Client: My target is a helix-turn-helix protein from Solimicrobium silvestre, possibly just one domain of it: MLSILNIRFMNIQKTISLIKSAGLTQSQIAKFVGCSAPNISDLANGVHGQVRPSSKVVDGLRKLLSEHGLQEILDP

The starting design is a 93-residue minibinder: MSLYARIDARSRQLFPIGMRYGKRDPRVARALRRSFALIARLIQLEGTPEAPRAEREVLRAMRELIRALRRVPLSGEDRRRVAENEREVAELL

Predicted structure:
Amino acid sequence: MLSILNIRFMNIQKTISLIKSAGLTQSQIAKFVGCSAPNISDLANGVHGQVRPSSKVVDGLRKLLSEHGLQEILDP
Amino acid sequence: MSLYARIDARSRQLFPIGMRYGKRDPRVARALRRSFALIARLIQLEGTPEAPRAEREVLRAMRELIRALRRVPLSGEDRRRVAENEREVAELL
């Protein structure tokens, strides 16, 4: 029961910001994750606010973070 | 341009260099990992009263990364880029 209440989700916008600070472009992130550059741009800027990213995007970002020795940023 | 934006610009130039040379130099790798941890913390603290302290911590970590990189035989281009960023980081501290 309490483990469900402790689940923290990836903060997509902030995690993309971290990856960009490591020198990757949004286009490079899109290629790695396997989605369009406009999709990454929307996520990075929070344009839709209510858009839930696919599991493909989340998994791809986790893999990209791992390859660069980075930790994802979680929602509070 | 905000201090956060100035720091981000420095990280985008420095961190790829740190990743290239950190593969074979553990001092560079260690300084880079600390810099990543501190910039992640700054991103989380942006817009809060703690942000200015977090910004200074990132800048100090970048200075240590630069010090580690200067002990390594860098390519001419990487050496010039590190020197340029050293001046910028020093100005921001």

Where does it sit?

Consultant: Its first two helices lie against the target helix spanning Lys14 to Ala22 and a second patch formed by target His68, Leu70 and Ile73. All structures and outcomes here are computed, with no binding measured. Every change is to the binder, and each variant is built on and compared with the best design so far, the incumbent.

Client: Ser11 in helix 1 hydrogen-bonds to the backbone of target Ser21, and Ala40 in helix 2 rests on target Leu18. Ser11Tyr with Ala40Tyr: good idea or bad?

Consultant: Bad; predicted binding drops sharply. No reliable pose emerges. Two large rings probably crowd places that suit small side chains.

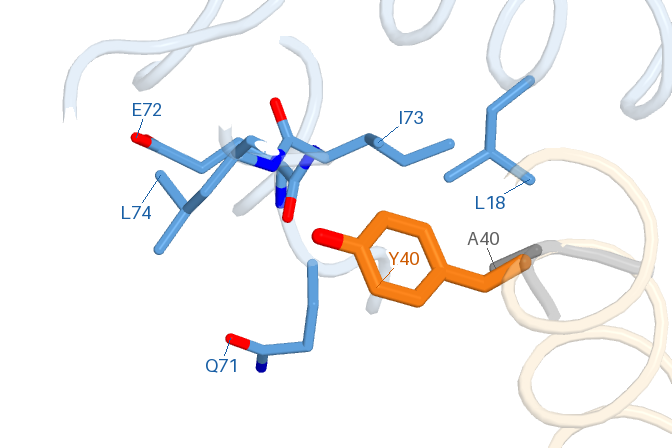
Ala40Tyr overlaid on the earlier pose near target Leu18 and Ile73, with the old side chain gray, the new one orange and target residues blue. In every panel, a dashed line is a polar contact in that particular model; some don't hold up in repeat predictions, and the text doesn't count them.

Client: Ile43 in helix 2 nestles against target Lys14, Ser17, Leu18 and Ile73. Does Ser11Ala with Ile43Ser improve affinity?

Consultant: No, predicted affinity falls steeply, and the placement is uncertain. Losing both a hydroxyl and a well-packed hydrophobic side chain could explain it.

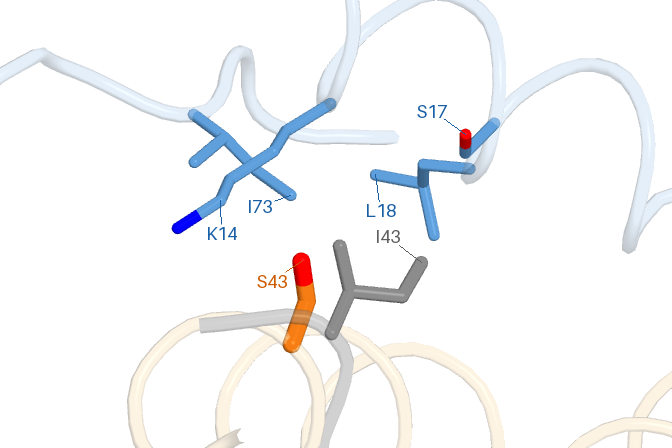
Ile43Ser overlaid on the earlier pose, with target Lys14, Ser17, Leu18 and Ile73.

Client: Arg12 in helix 1 lies against target Lys20, a like charge. What is the net effect of Ser11Met with Arg12Tyr?

Consultant: A large predicted loss, with no dependable pose. Any relief from repulsion seems outweighed by losing serine's hydrogen bond, arginine's contact, or both.

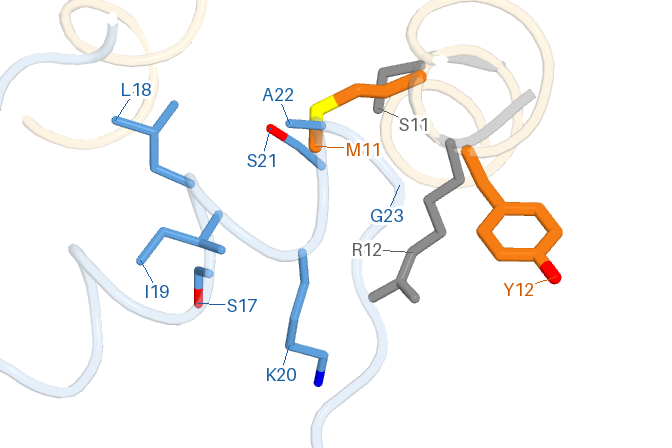
Ser11Met and Arg12Tyr overlaid on the earlier pose, near target Lys20 and Ser21.

Client: Gln44 in helix 2 touches target Ile73. Does Ser11Thr with Gln44Arg tighten or loosen the complex?

Consultant: It loosens the modelled complex. Arg44 still meets Ile73, but Thr11 only grazes target Ser21. The lost hydrogen bond is the likelier cause, since threonine's extra methyl may misplace the hydroxyl.

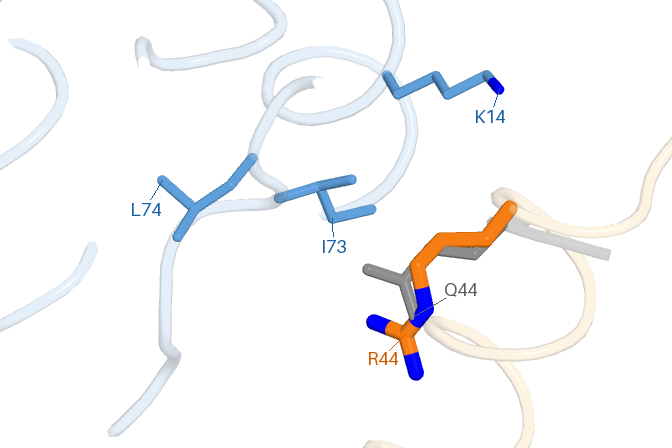
Gln44Arg beside target Lys14, Ile73 and Leu74.

Client: Phe15 in helix 1 covers target Ala22. Does Phe15Ser with Ile43Tyr retain, exceed or fall short of the incumbent's binding?

Consultant: It falls far short in the prediction. Ser15 hydrogen-bonds to the target's Ser21 backbone and Tyr43 keeps most of isoleucine's partners, but binder Met19 leaves Ala22 and Gln44 leaves Ile73. Shrinking one hydrophobic residue while enlarging another may shift the fit.

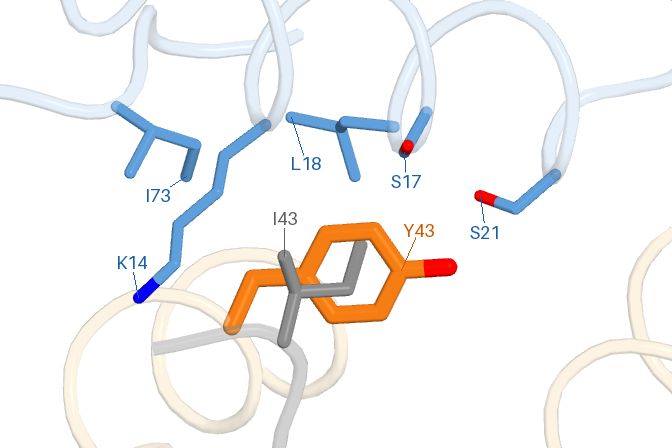
Ile43Tyr among target Lys14, Ser17, Leu18 and Ile73.

Client: Asp8 in helix 1 brushes target Ser21, while Glu57 in helix 3 has no lasting target contact. After Asp8Glu with Glu57Val, does the binder attach better?

Consultant: Yes, it is predicted to, and this becomes the incumbent. Glu8 only skims target Ser17 and Lys20, Val57 stays off the interface, and binder Arg12 now meets target Gly23. These contacts don't really explain the gain.

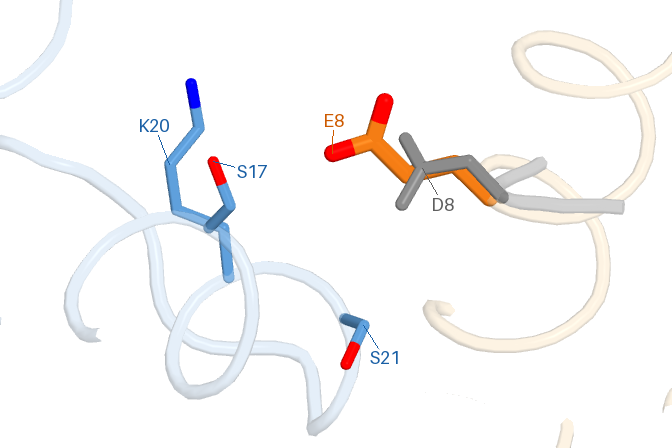
Asp8Glu near target Ser17, Lys20 and Ser21.

Client: Phe36 in helix 2 sits against target Ala22 and Leu70. Is Arg12Glu with Phe36His a good idea?

Consultant: No, predicted binding drops sharply, leaving no trustworthy pose. Histidine is probably too polar for that patch, and glutamate may suit the backbone carbonyls around target Gly23 poorly.

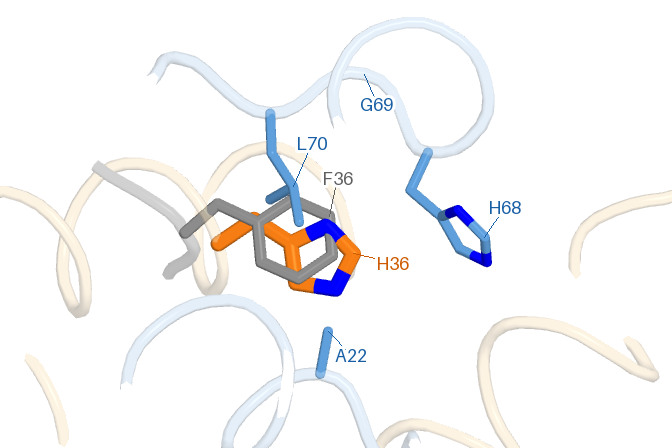
Phe36His near target Ala22, His68 and Leu70.

Client: Phe15 touches target Ala22, and Met19, one turn along, touches Ala22 and His68. Does Phe15Tyr with Met19Arg improve affinity?

Consultant: Yes, predicted affinity improves, and both changes carry forward. Tyr15 stays on Ala22 and hydrogen-bonds to the target's His68 backbone. Arg19 lies against His68 and bonds to the target's Glu67 backbone. Binder Arg12 also gains backbone bonds to target Lys20 and Ser21. The new donors likely satisfy carbonyls left exposed where a target helix ends.

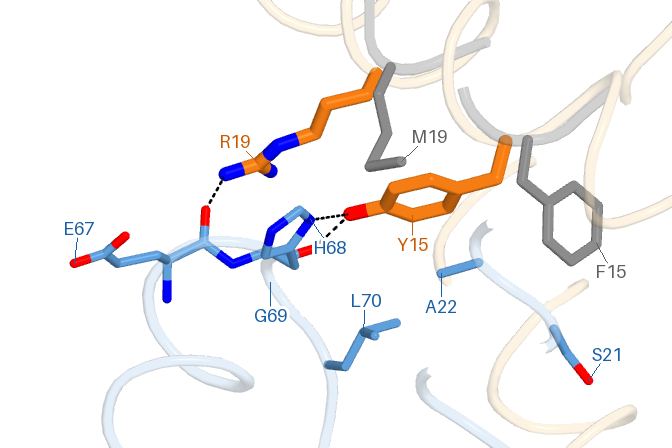
Phe15Tyr and Met19Arg near target Ala22, Glu67 and His68.

Client: Phe36 now contacts target Leu18, Ser21, Ala22 and Leu70, and Ile43 keeps its original partners. What is the net effect of Phe36Ile with Ile43Val?

Consultant: A large predicted loss, with no convincing pose. Both replacements are hydrophobic but smaller, so they probably leave gaps around target Leu18.

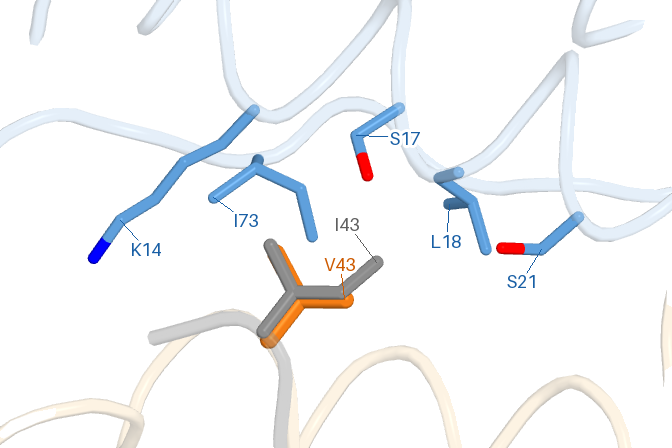
Ile43Val near target Lys14, Ser17, Leu18 and Ile73.

Client: Glu8 now rests on target Ser21. Does Glu8Ala with Ile43Thr tighten or loosen the complex?

Consultant: It greatly loosens the modelled complex. Ala8 hardly reaches Ser21, and Thr43 keeps target Lys14 and Ile73 but loses Ser17 and Leu18. Binder Arg12 also loses its bonds to the target's Lys20 and Leu24 backbone. New hydrogen bonds elsewhere apparently cannot replace that fit.

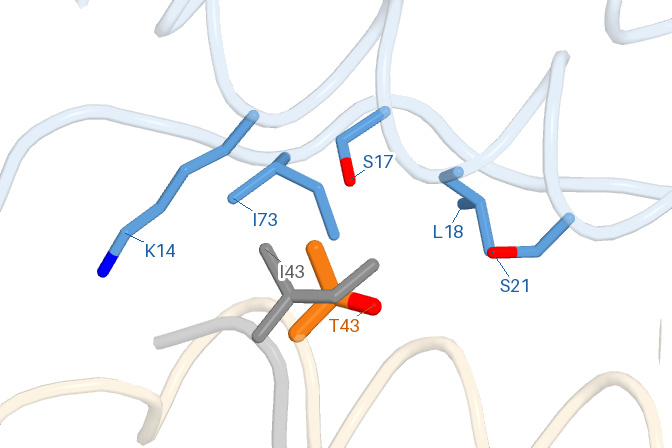
Ile43Thr near target Lys14, Ser17, Leu18 and Ile73.

Client: Arg19 holds target Glu67 and His68, and Ala40 contacts target Leu18 and Ile73. How does Arg19Gln with Ala40Lys compare with the incumbent?

Consultant: It falls short in predicted binding. Lys40 hydrogen-bonds to target Gln71 and the Glu72 backbone but leaves Leu18, while Gln19 scarcely touches Glu67 or His68. Glutamine may simply lack arginine's reach.

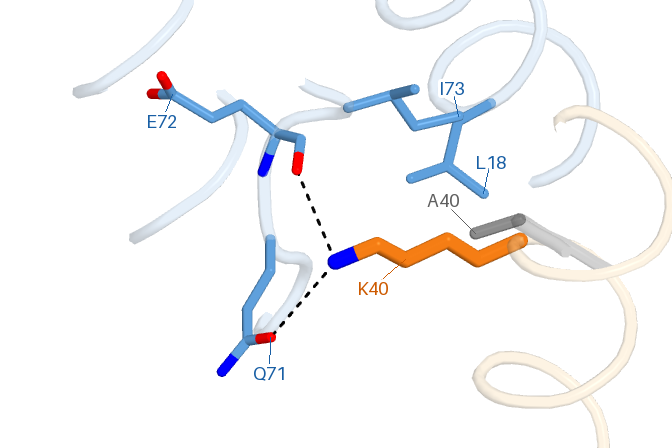
Ala40Lys near target Leu18, Gln71, Glu72 and Ile73.

Client: Glu8 leans on target Ser21, and Ile39 in helix 2 grazes target Leu18 and Ser21. After Glu8Asn with Ile39Leu, does the binder attach better?

Consultant: No, it is predicted to attach about as before, so the incumbent stays. Asn8 hydrogen-bonds to Ser21 and Leu39 settles against Leu18, but binder Arg12 loses its bonds to target Lys20 and Leu24. Gains and losses may cancel.

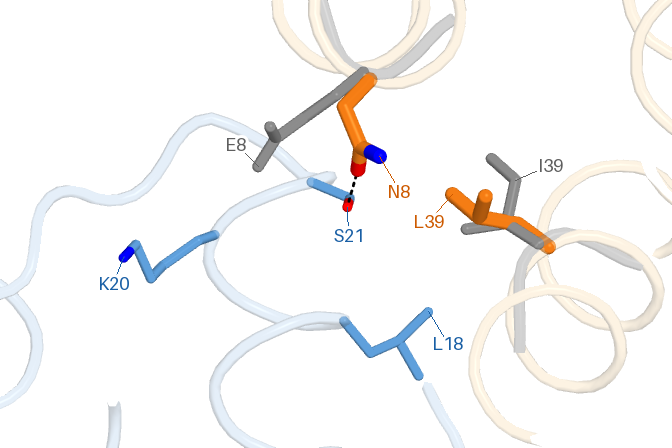
Glu8Asn and Ile39Leu near target Leu18, Lys20 and Ser21.

Client: Arg12 bonds to the backbone of target Lys20, Ser21 and Leu24, and Gln44 touches target Ile73. Arg12Trp with Gln44Asn: good idea or bad?

Consultant: Bad; predicted binding plunges, and the pose is unreliable. A rigid indole probably cannot copy arginine's multiple bonds, and the shorter asparagine may miss Ile73.

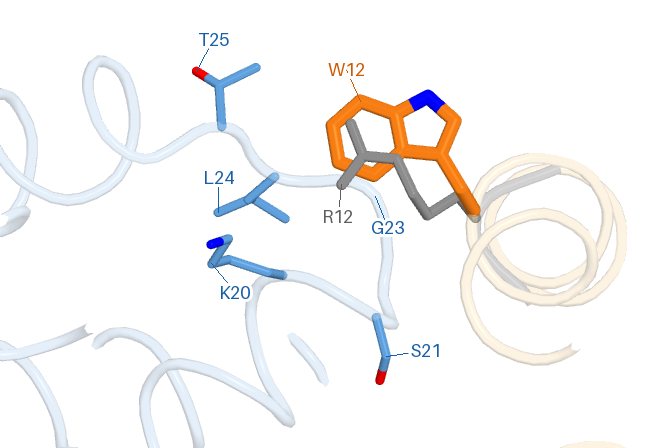
Arg12Trp near target Lys20, Gly23 and Leu24.

Client: At that same arginine, and at the alanine against target Leu18 and Ile73, does Arg12His with Ala40Asp improve affinity?

Consultant: No, predicted affinity drops heavily, with no credible placement. Histidine likely lacks the reach, and aspartate would put a charge against hydrophobic side chains.

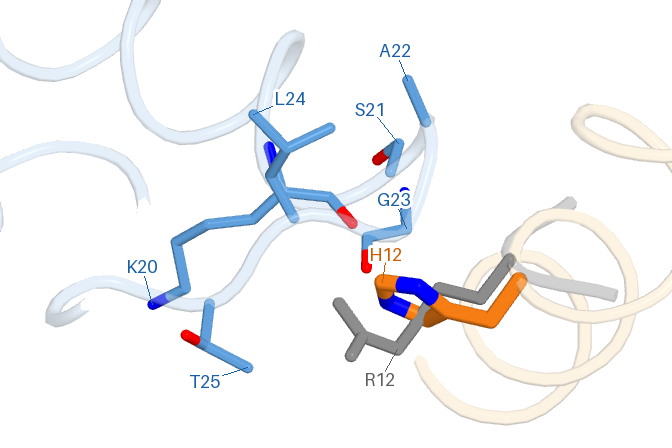
Arg12His overlaid on the earlier pose, near target Lys20, Gly23 and Leu24.

Client: What is the net effect of Arg12Gln with Phe36Glu, replacing that arginine and the ring against target Leu18, Ser21, Ala22 and Leu70?

Consultant: A large predicted loss. Gln12 keeps the bond to target Lys20 and the contact with Gly23, but Glu36 retains only Leu70. Binder Tyr15 and Arg19 lose their backbone bonds too, suggesting that removing the ring, the arginine or both unsettles the wider interface.

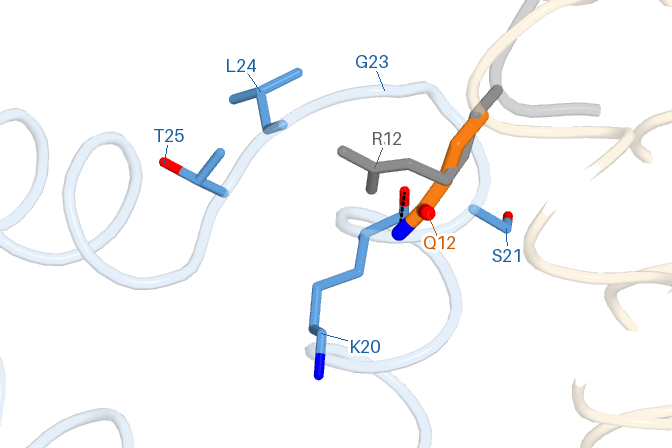
Arg12Gln near target Lys20, Gly23 and Leu24.

Client: Tyr4 in helix 1 has no persistent target contact, and Gln44 rests on target Ile73. Does Tyr4Arg with Gln44Lys tighten or loosen the complex?

Consultant: It tightens the modelled complex and becomes the incumbent. Arg4 just brushes target Ser17 and Ser21, and Lys44 stays on Ile73. Binder Glu8 gains hydrogen bonds to Ser21, and Tyr15 now lies against target His68. Arg4 might help orient Glu8 one turn away, but neither change can be credited alone.

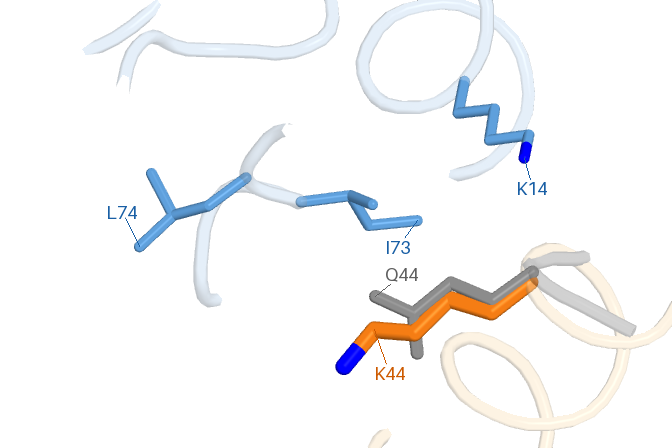
Gln44Lys beside target Lys14, Ile73 and Leu74.

Client: Which design is best overall?

Consultant: That one, which carries Tyr4Arg, Asp8Glu, Phe15Tyr, Met19Arg, Gln44Lys and Glu57Val. It is predicted to bind far better than the start, with a confidently modelled interface: MSLRARIEARSRQLYPIGRRYGKRDPRVARALRRSFALIARLIKLEGTPEAPRAERVVLRAMRELIRALRRVPLSGEDRRRVAENEREVAELL

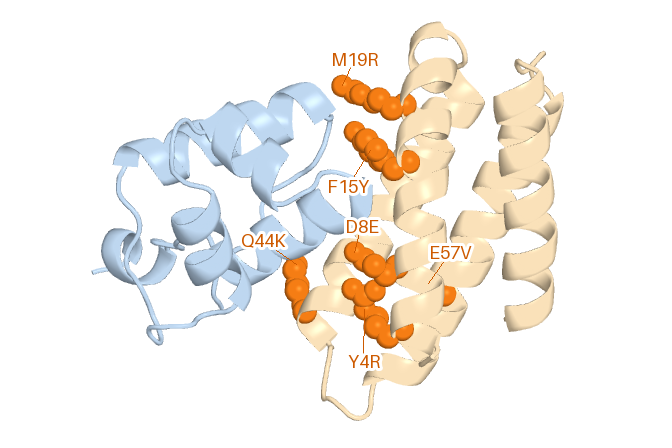
The final complex, with the target pale blue, the binder pale orange and side chains that differ from the start as orange spheres.

Client: What does this target want from a binder?

Consultant: The predictions favor hydrogen bonding from binder helix 1 and snug hydrophobic packing from helix 2, though the changes all came in pairs, so individual preferences are inferences.

On helix 1, Glu8 and a small Ser11 bond to target Ser21, while Arg12 reaches the backbone of target Lys20 and Leu24. Tyr15 and Arg19 supply donors to the backbone of target His68 and Glu67, with the ring still covering Ala22.

On helix 2, the predictions favor an aromatic Phe36, a small Ala40 and a full-sized Ile43 around target Leu18, plus a long side chain such as Lys44 against target Ile73. They argue against replacing Ser11 or Arg12, putting bulk or charge at position 40, and making position 36 or 43 smaller or more polar.